Tuning a nanobody against a bacterial pterin dehydratase

The target was a putative pterin-4-alpha-carbinolamine dehydratase from bacteria. Its binding site was a mostly helical surface mixing hydrophobic and charged side chains.

Target sequence: MDAPSGWKEVDSALEREFSFAHFREAIAFVASVADLAEAENHHPDIEIRFARVTLRWSTHSAGGVTERDRELAARSAELA

Starting nanobody: QVKLEESGGGLVQAGGSLRLSCAASGRTSFIARYGWFRQTPGKERELVAAIRRFTGRTHYADSVKGRFTISRDNAKSTVYLQMNSLKPEDTAVYYCAARDVLVKADYWGPGTQVTVSS

The predicted pose of the binder on its target:
């Protein structure tokens, strides 16, 4: 399966950067992604640089990107 | 467990304006975007406008571009539709919708009637 729209596969993870107008909006987005990750018991790596957020989805036990990673990548992008 | 409730509909003369509101209550943390749809009898619901919750990015149907503006107030979990330069063709029931990414489904309000007379 190809990466969801807007995502790149980088070092065996799906990676995408999101930009926001304000820092607090970026933090609120991250909080919502965290809630989704907890509800699904599957967590991305998250990097915040001011109002830009980079998400990386992968499955360490599988050694890379799984269908679940593709699905959660798409769902987390809907939150942006 | 998200409830949507529209308000602000009514009767208005062509060329006039109305502002619709949609209040979301309940578990709103997974709402990714809001939309306004409209429906006339015998036709399918059509998308009028949509807005992404966090980025604020918008989309409009061609028939309403330049006349309608969608906006949201995340602190109040409320989305708005400012409708200007109304035409009789805009007469419809307007529905608020919210996309929930946890349950992967849309929630819908009961709708509010907008009637534009000539």
């Amino acid at each position: 399966m190809d990466a969801p729209s807007g995502w790149k596969e980088v070092d065996s993870a799906l990676e995408r950067e999101f930009s926001f107008a304000h820092f607090r909006e970026a933090i609120a987005f991250v909080a919502s992604v965290a809630d989704l990750a907890e509800a699904e018991n599957h967590h991305p790596d998250i990097e915040i640089r001011f109002a830009r957020v980079t998400l990386r989805w992968s499955t360490h036990s599988a050694g890379g990107v799984t269908e679940r990673d593709r699905e959660l990548a798409a769902r987390s992008a809907e939150l942006a | 467990q998200v409830k949507l409730e529209e308000s602000g509909g009514g009767l208005v003369q062509a060329g006039g304006s109305l502002r619709l509101s949609c209040a979301a209550s309940g578990r709103t943390s997974f709402i990714a975007r809001y939309g306004w749809f409209r429906q006339t009898p015998g036709k399918e619901r059509e998308l009028v406008a949509a807005i992404r919750r966090f980025t604020g990015r918008t989309h409009y149907a061609d028939s309403v571009k330049g006349r309608f503006t969608i906006s949201r107030d995340n602190a109040k979990s409320t989305v708005y539709l400012q409708m200007n330069s109304l035409k009789p063709e805009d007469t419809a029931v307007y529905y608020c919708a919210a996309r929930d990414v946890l349950v992967k489904a849309d929630y819908w309000g009961p709708g509010t009637q907008v009637t534009v007379s000539s």

All structures and binding effects here were computed, not measured. A script chose mutations and applied them to the template, meaning the best design so far. Mutated residues always belong to the nanobody, and the residues they touch to the target.

Trial 1 combined F30L and K104R. Phe30 in CDR1 rested on the target's Asp35 and Leu36, while Lys104 in CDR3 formed a salt bridge with Glu71 and lay against Arg75. Computed binding was about level, and the template stayed. Both replacements kept those contacts, as might be expected of conservative changes.

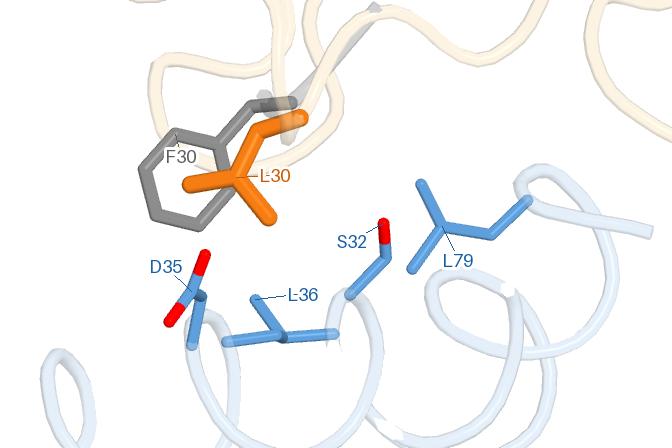
F30L, with the old side chain gray, the new one orange, and target residues Ser32, Asp35, Leu36 and Leu79 blue. Each close-up shows one of several predicted models, with close polar atoms joined by dashes; the text counts only contacts that most of the models share.

Trial 2 made R52V and F54L in CDR2. Arg52 touched the target's Ala80, and Phe54 sat against Ala28, Phe29, Ser32 and Leu79. The pair outperformed in silico and entered the template. Val52 only grazed the target, while Leu54 kept Ala28, Phe29 and Leu79. The nanobody's Arg33 traded its Glu78 salt bridge for a hydrogen bond to that residue's backbone. Smaller side chains may have seated the loop better, though neither mutation was tested alone.

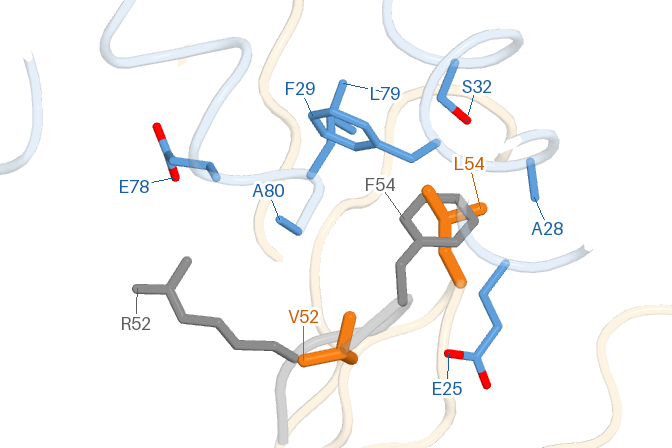
R52V and F54L near target residues Ala28, Phe29, Leu79 and Ala80.

Trial 3 tried R33W in CDR1, where Arg33 hydrogen-bonded to the target backbone at Glu78 and Ala80. Computed binding went down sharply, and the nanobody could not be placed reliably. Tryptophan probably could not reproduce arginine's reach and multiple hydrogen-bond donors.

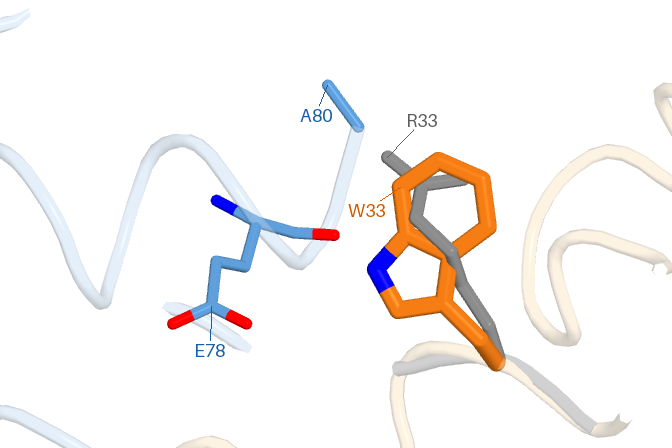
R33W laid onto the template's pose, beside target residues Glu78 and Ala80.

Trial 4 paired V101P with L102K in CDR3. Both original residues hydrogen-bonded through their backbones to the target's Arg75, and Val101 also touched Glu78 and Leu79. The pair was computed to be highly unfavorable, leaving no trustworthy complex. Proline may have distorted the loop, or lysine may have been repelled by Arg75.

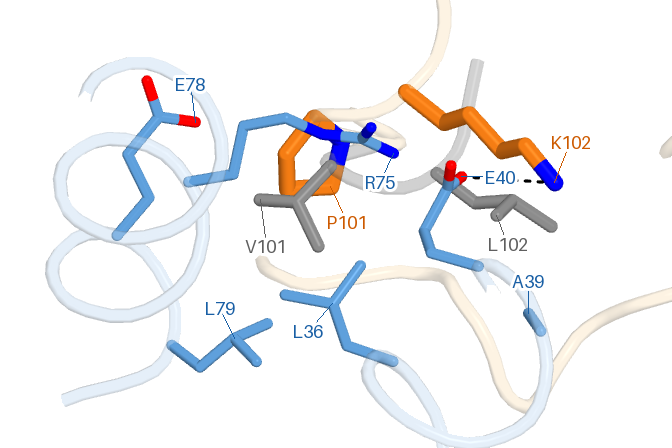
V101P and L102K near target residues Ala39, Arg75, Glu78 and Leu79.

Trial 5 repeated F30L and K104R on the current template. Phe30 still met Asp35 and Leu36, and Lys104 met Glu71 and Arg75. This time the mutations were predicted to strengthen binding, and were kept. Their own partners were unchanged, but the nanobody's Ser29 gained hydrogen bonds to Ser32 and Asp35, and its Val101 reached Leu36. The benefit apparently depended on the earlier CDR2 changes.

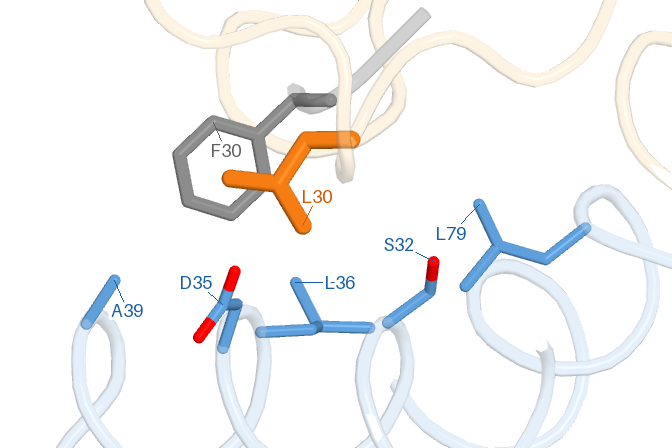
F30L among target residues Ser32, Asp35, Leu36 and Ala39.

Trial 6 introduced L54E, where Leu54 lay on the target's Ala28, Phe29 and Leu79. The variant was far inferior by the score and had no dependable binding mode. Burying a charge on this hydrophobic patch was the likely cost.

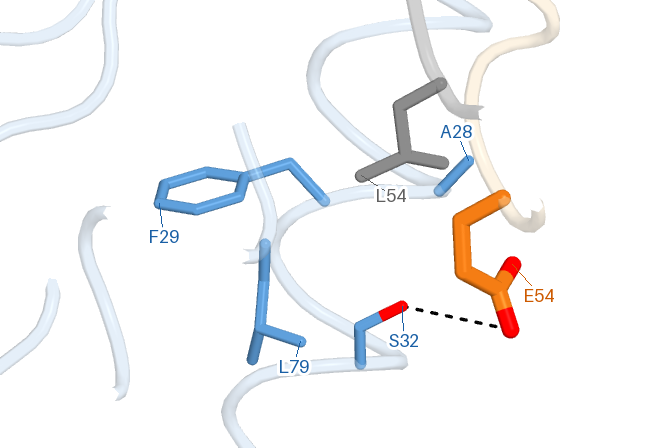
L54E facing target residues Ala28, Phe29 and Leu79.

Trial 7 joined L54F and L102I. Leu54 occupied that same patch, while Leu102 touched the target's Ala39 and Glu40 and bonded to Arg75. The design underperformed badly in silico, and its placement became uncertain. Both replacements were hydrophobic, so shape was a plausible cause.

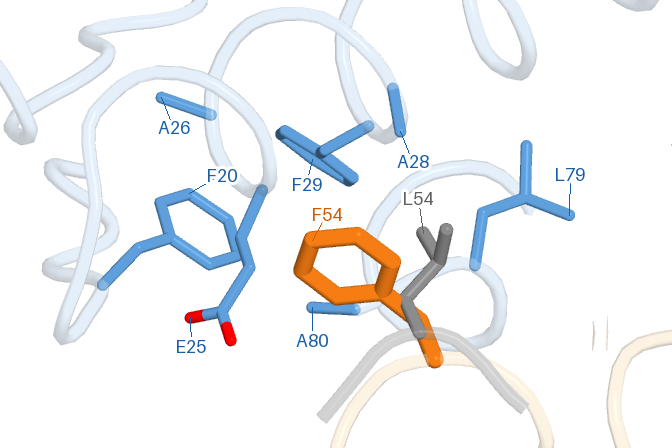
L54F near target residues Phe20, Ala28, Phe29 and Leu79.

Trial 8 tested L54I, again replacing the leucine on Ala28, Phe29 and Leu79. Computed binding went up, making this the template. Ile54 held those contacts and added the target's Glu25. The two residues are the same size, so branching closer to the backbone probably fitted the patch better.

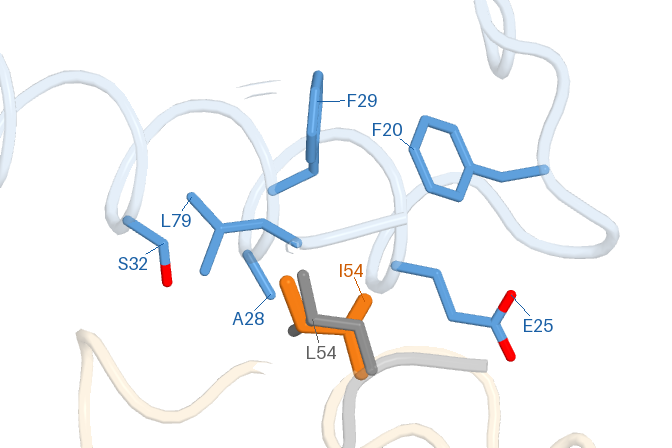
L54I among target residues Glu25, Ala28, Phe29 and Leu79.

Trial 9 made T55V in CDR2, where Thr55 leaned on the target's Phe20. Predicted binding hardly moved, and threonine stayed. Val55 kept the contact, suggesting that the hydroxyl mattered little, although the nanobody's Arg33 lost its bond to Ala80.

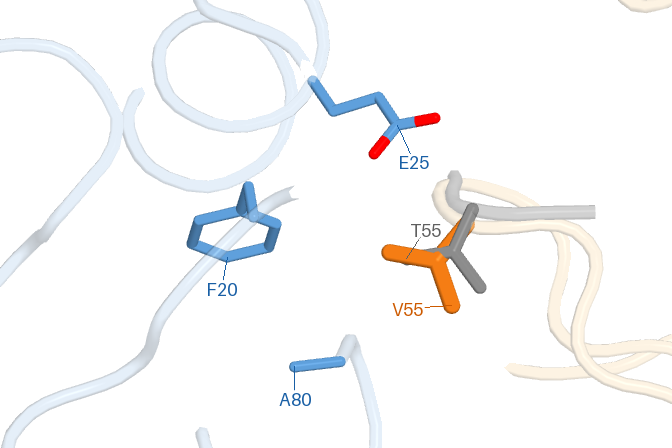
T55V beside target residues Phe20, Glu25 and Ala80.

Trial 10 combined A32V and R104Y. Ala32 in CDR1 nestled against the target's Glu78 and Leu79, and Arg104 lay on Arg75. The pair was predicted to weaken binding greatly. Tyr104 hydrogen-bonded to Arg75, but Val32 lost Leu79, and the nanobody's Arg33 lost its backbone partners while Ile54 left Ala28. Extra bulk at position 32 may have pried the surfaces apart.

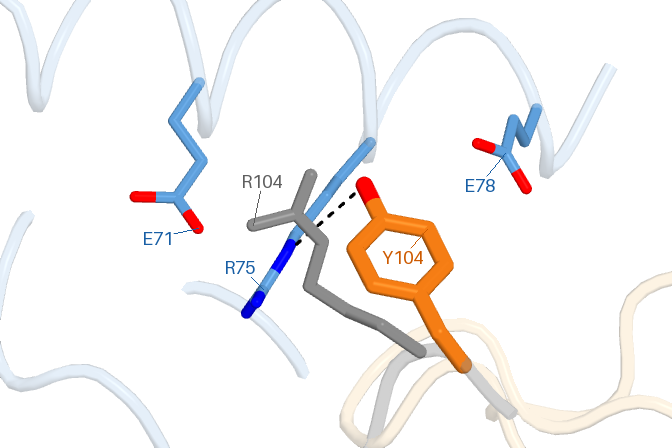
R104Y near target residues Glu71, Arg75 and Glu78.

Trial 11 brought L30I and L102Y. Leu30 touched the target's Asp35 and Leu36, and Leu102 met Ala39, Glu40 and Arg75. The result was inferior by the score. Tyr102 preserved its contacts, but Ile30 only skimmed the surface and the nanobody's Ala32 lost Leu79, so looser CDR1 packing may have been responsible.

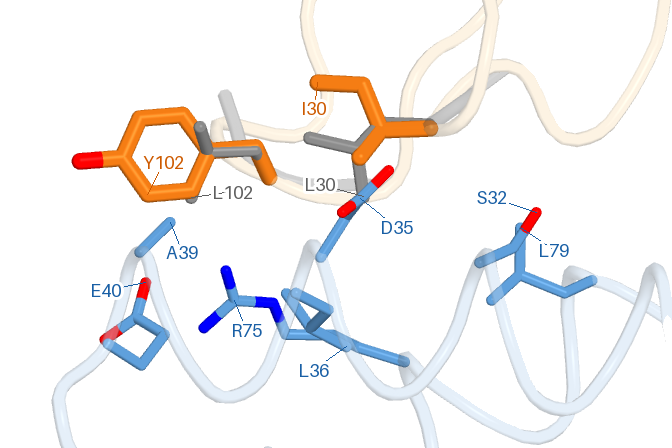
L30I and L102Y near target residues Asp35, Leu36, Ala39 and Glu40.

Trial 12 coupled T55I with R104Y, changing residues that rested on the target's Phe20 and Arg75, respectively. Computed binding went down. Both contacts survived, Ile55 added Glu25, and Tyr104 hydrogen-bonded to Glu78, so the contacts did not explain the decline.

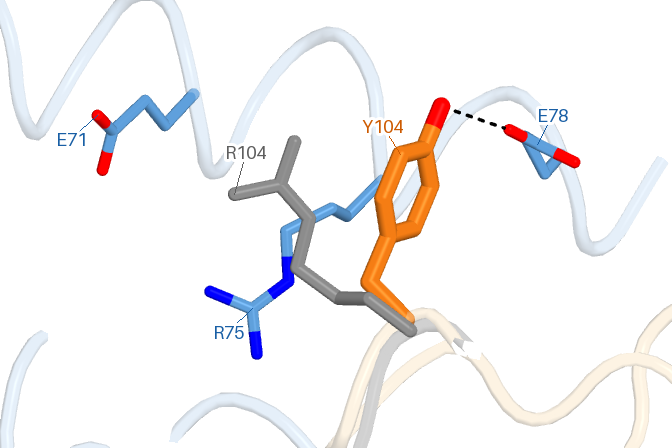
R104Y alongside target residues Glu71, Arg75 and Glu78.

Trial 13 made R53S and L102K. Arg53 in CDR2 hydrogen-bonded to the target's Ser32, and Leu102 lay on Ala39 and Glu40. The combination was computed to be strongly unfavorable. Ser53 made no lasting contact. Lys102 formed a salt bridge with Asp35, while the nanobody's Ser29 and Leu30 lost their hold on that residue. The new bridge may have displaced more useful interactions.

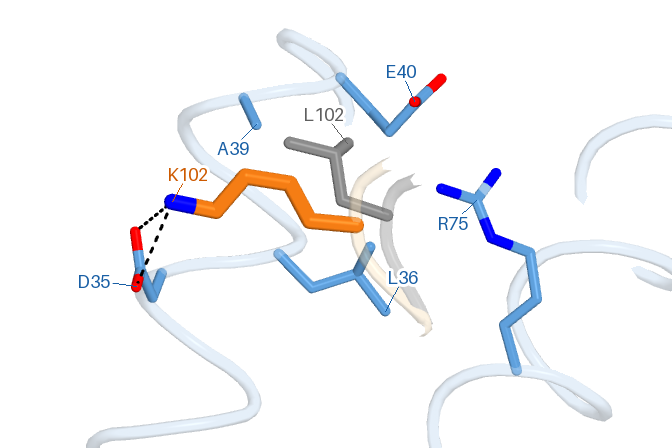
L102K near target residues Asp35, Ala39, Glu40 and Arg75.

Trial 14 tried I31V and R104E. Ile31 in CDR1 just brushed the target's Leu79, and Arg104 sat against the like-charged Arg75. Computed binding was essentially unchanged, and the template stayed. Val31 remained marginal, and Glu104 formed a salt bridge with Arg75. Such a bridge may gain little if water competes for both charges.

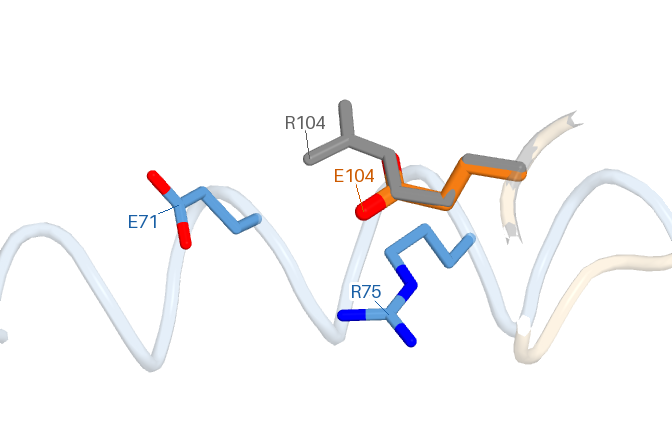
R104E beside target residues Glu71 and Arg75.

Trial 15 paired L30F with I54V. Leu30 touched the target's Asp35 and Leu36, and Ile54 spanned Glu25, Ala28, Phe29 and Leu79. The variant underperformed by a wide margin in silico. Phe30 added Ala39, but Val54 retained only Ala28, and the nanobody's Ser29 and Arg53 lost their hydrogen bonds. Valine may have underfilled the patch while phenylalanine shifted CDR1.

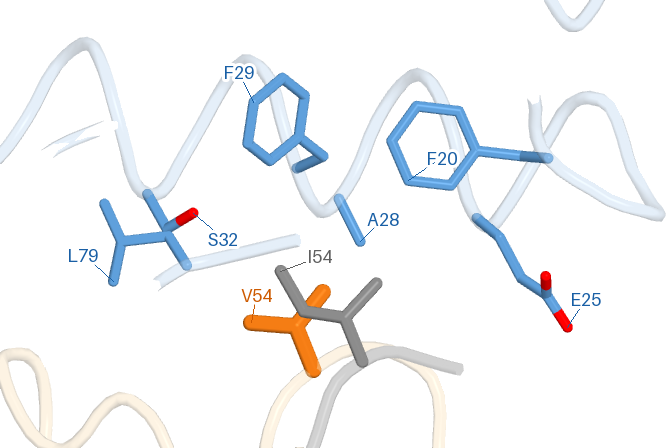
I54V facing target residues Glu25, Ala28, Phe29 and Leu79.

Trial 16 combined I54F, on that same patch, with L102Y, where leucine met Ala39 and Glu40. Computed binding went down steeply, with no reliable docking. As in trial 7, Phe54 may have been too bulky for the revised interface, although it had docked in the starting design and both trials also changed position 102.

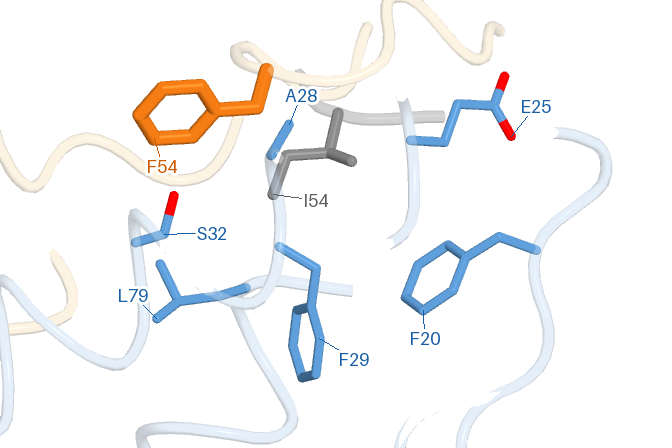
I54F near target residues Glu25, Ala28, Phe29 and Leu79.

Trial 17 introduced R57L and R104K. Arg57 in CDR2 scarcely reached the target's Ala80, and Arg104 rested on Arg75. These mutations were predicted to weaken binding. Leu57 had no consistent partner and Lys104 still touched Arg75, leaving no clear explanation in the contacts.

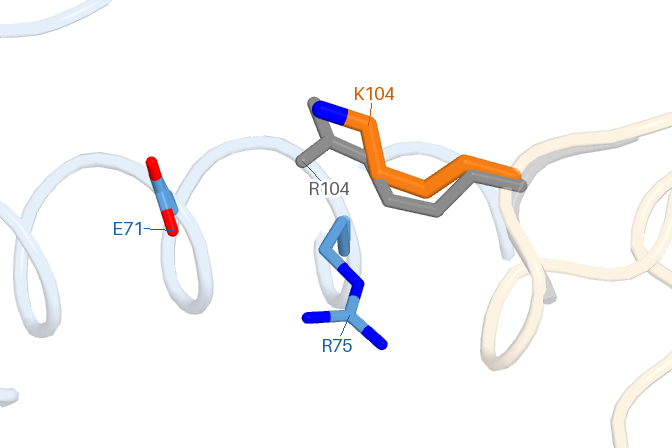
R104K beside target residues Glu71 and Arg75.

Trial 18 tested L30V, where Leu30 met the target's Asp35 and Leu36. It roughly tied in silico and was not adopted. Val30 kept Asp35, but both it and the nanobody's Val101 lost Leu36, suggesting that this packing was dispensable.

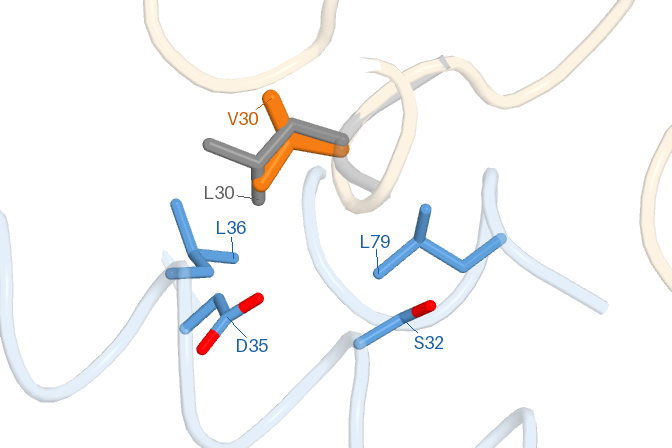
L30V near target residues Ser32, Asp35 and Leu36.

The best design was the template from trial 8, carrying F30L, R52V, F54I and K104R. It was far superior to the start by the score, and its interface was predicted with confidence.

Final nanobody: QVKLEESGGGLVQAGGSLRLSCAASGRTSLIARYGWFRQTPGKERELVAAIVRITGRTHYADSVKGRFTISRDNAKSTVYLQMNSLKPEDTAVYYCAARDVLVRADYWGPGTQVTVSS

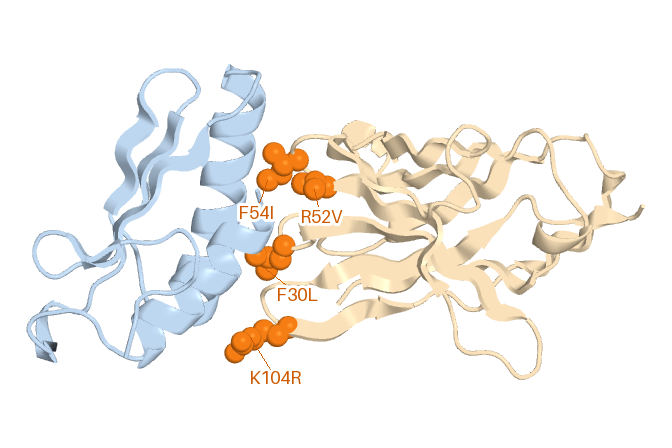
The final complex, with the target pale blue, the nanobody pale orange, and side chains that differ from the start as orange spheres.

The predictions favored a medium-sized aliphatic side chain at nanobody position 54, with isoleucine the best tried against the target's Ala28, Phe29 and Leu79. They also favored keeping Arg33 to bond with the target backbone at Glu78 and Ala80. Single mutations supported both preferences.

Paired mutations gave less direct support for the nanobody's Leu30 and Val52, a small Ala32, Arg53 reaching the target's Ser32, and the aliphatic Val101 and Leu102, whose backbones held Arg75. Position 55 accepted threonine or valine, and position 104 appeared to tolerate either charge. The predictions argued against glutamate at 54 and tryptophan at 33. More tentatively, they disfavored valine or phenylalanine at 54, proline at 101, any tested replacement of Leu102, and tyrosine at 104.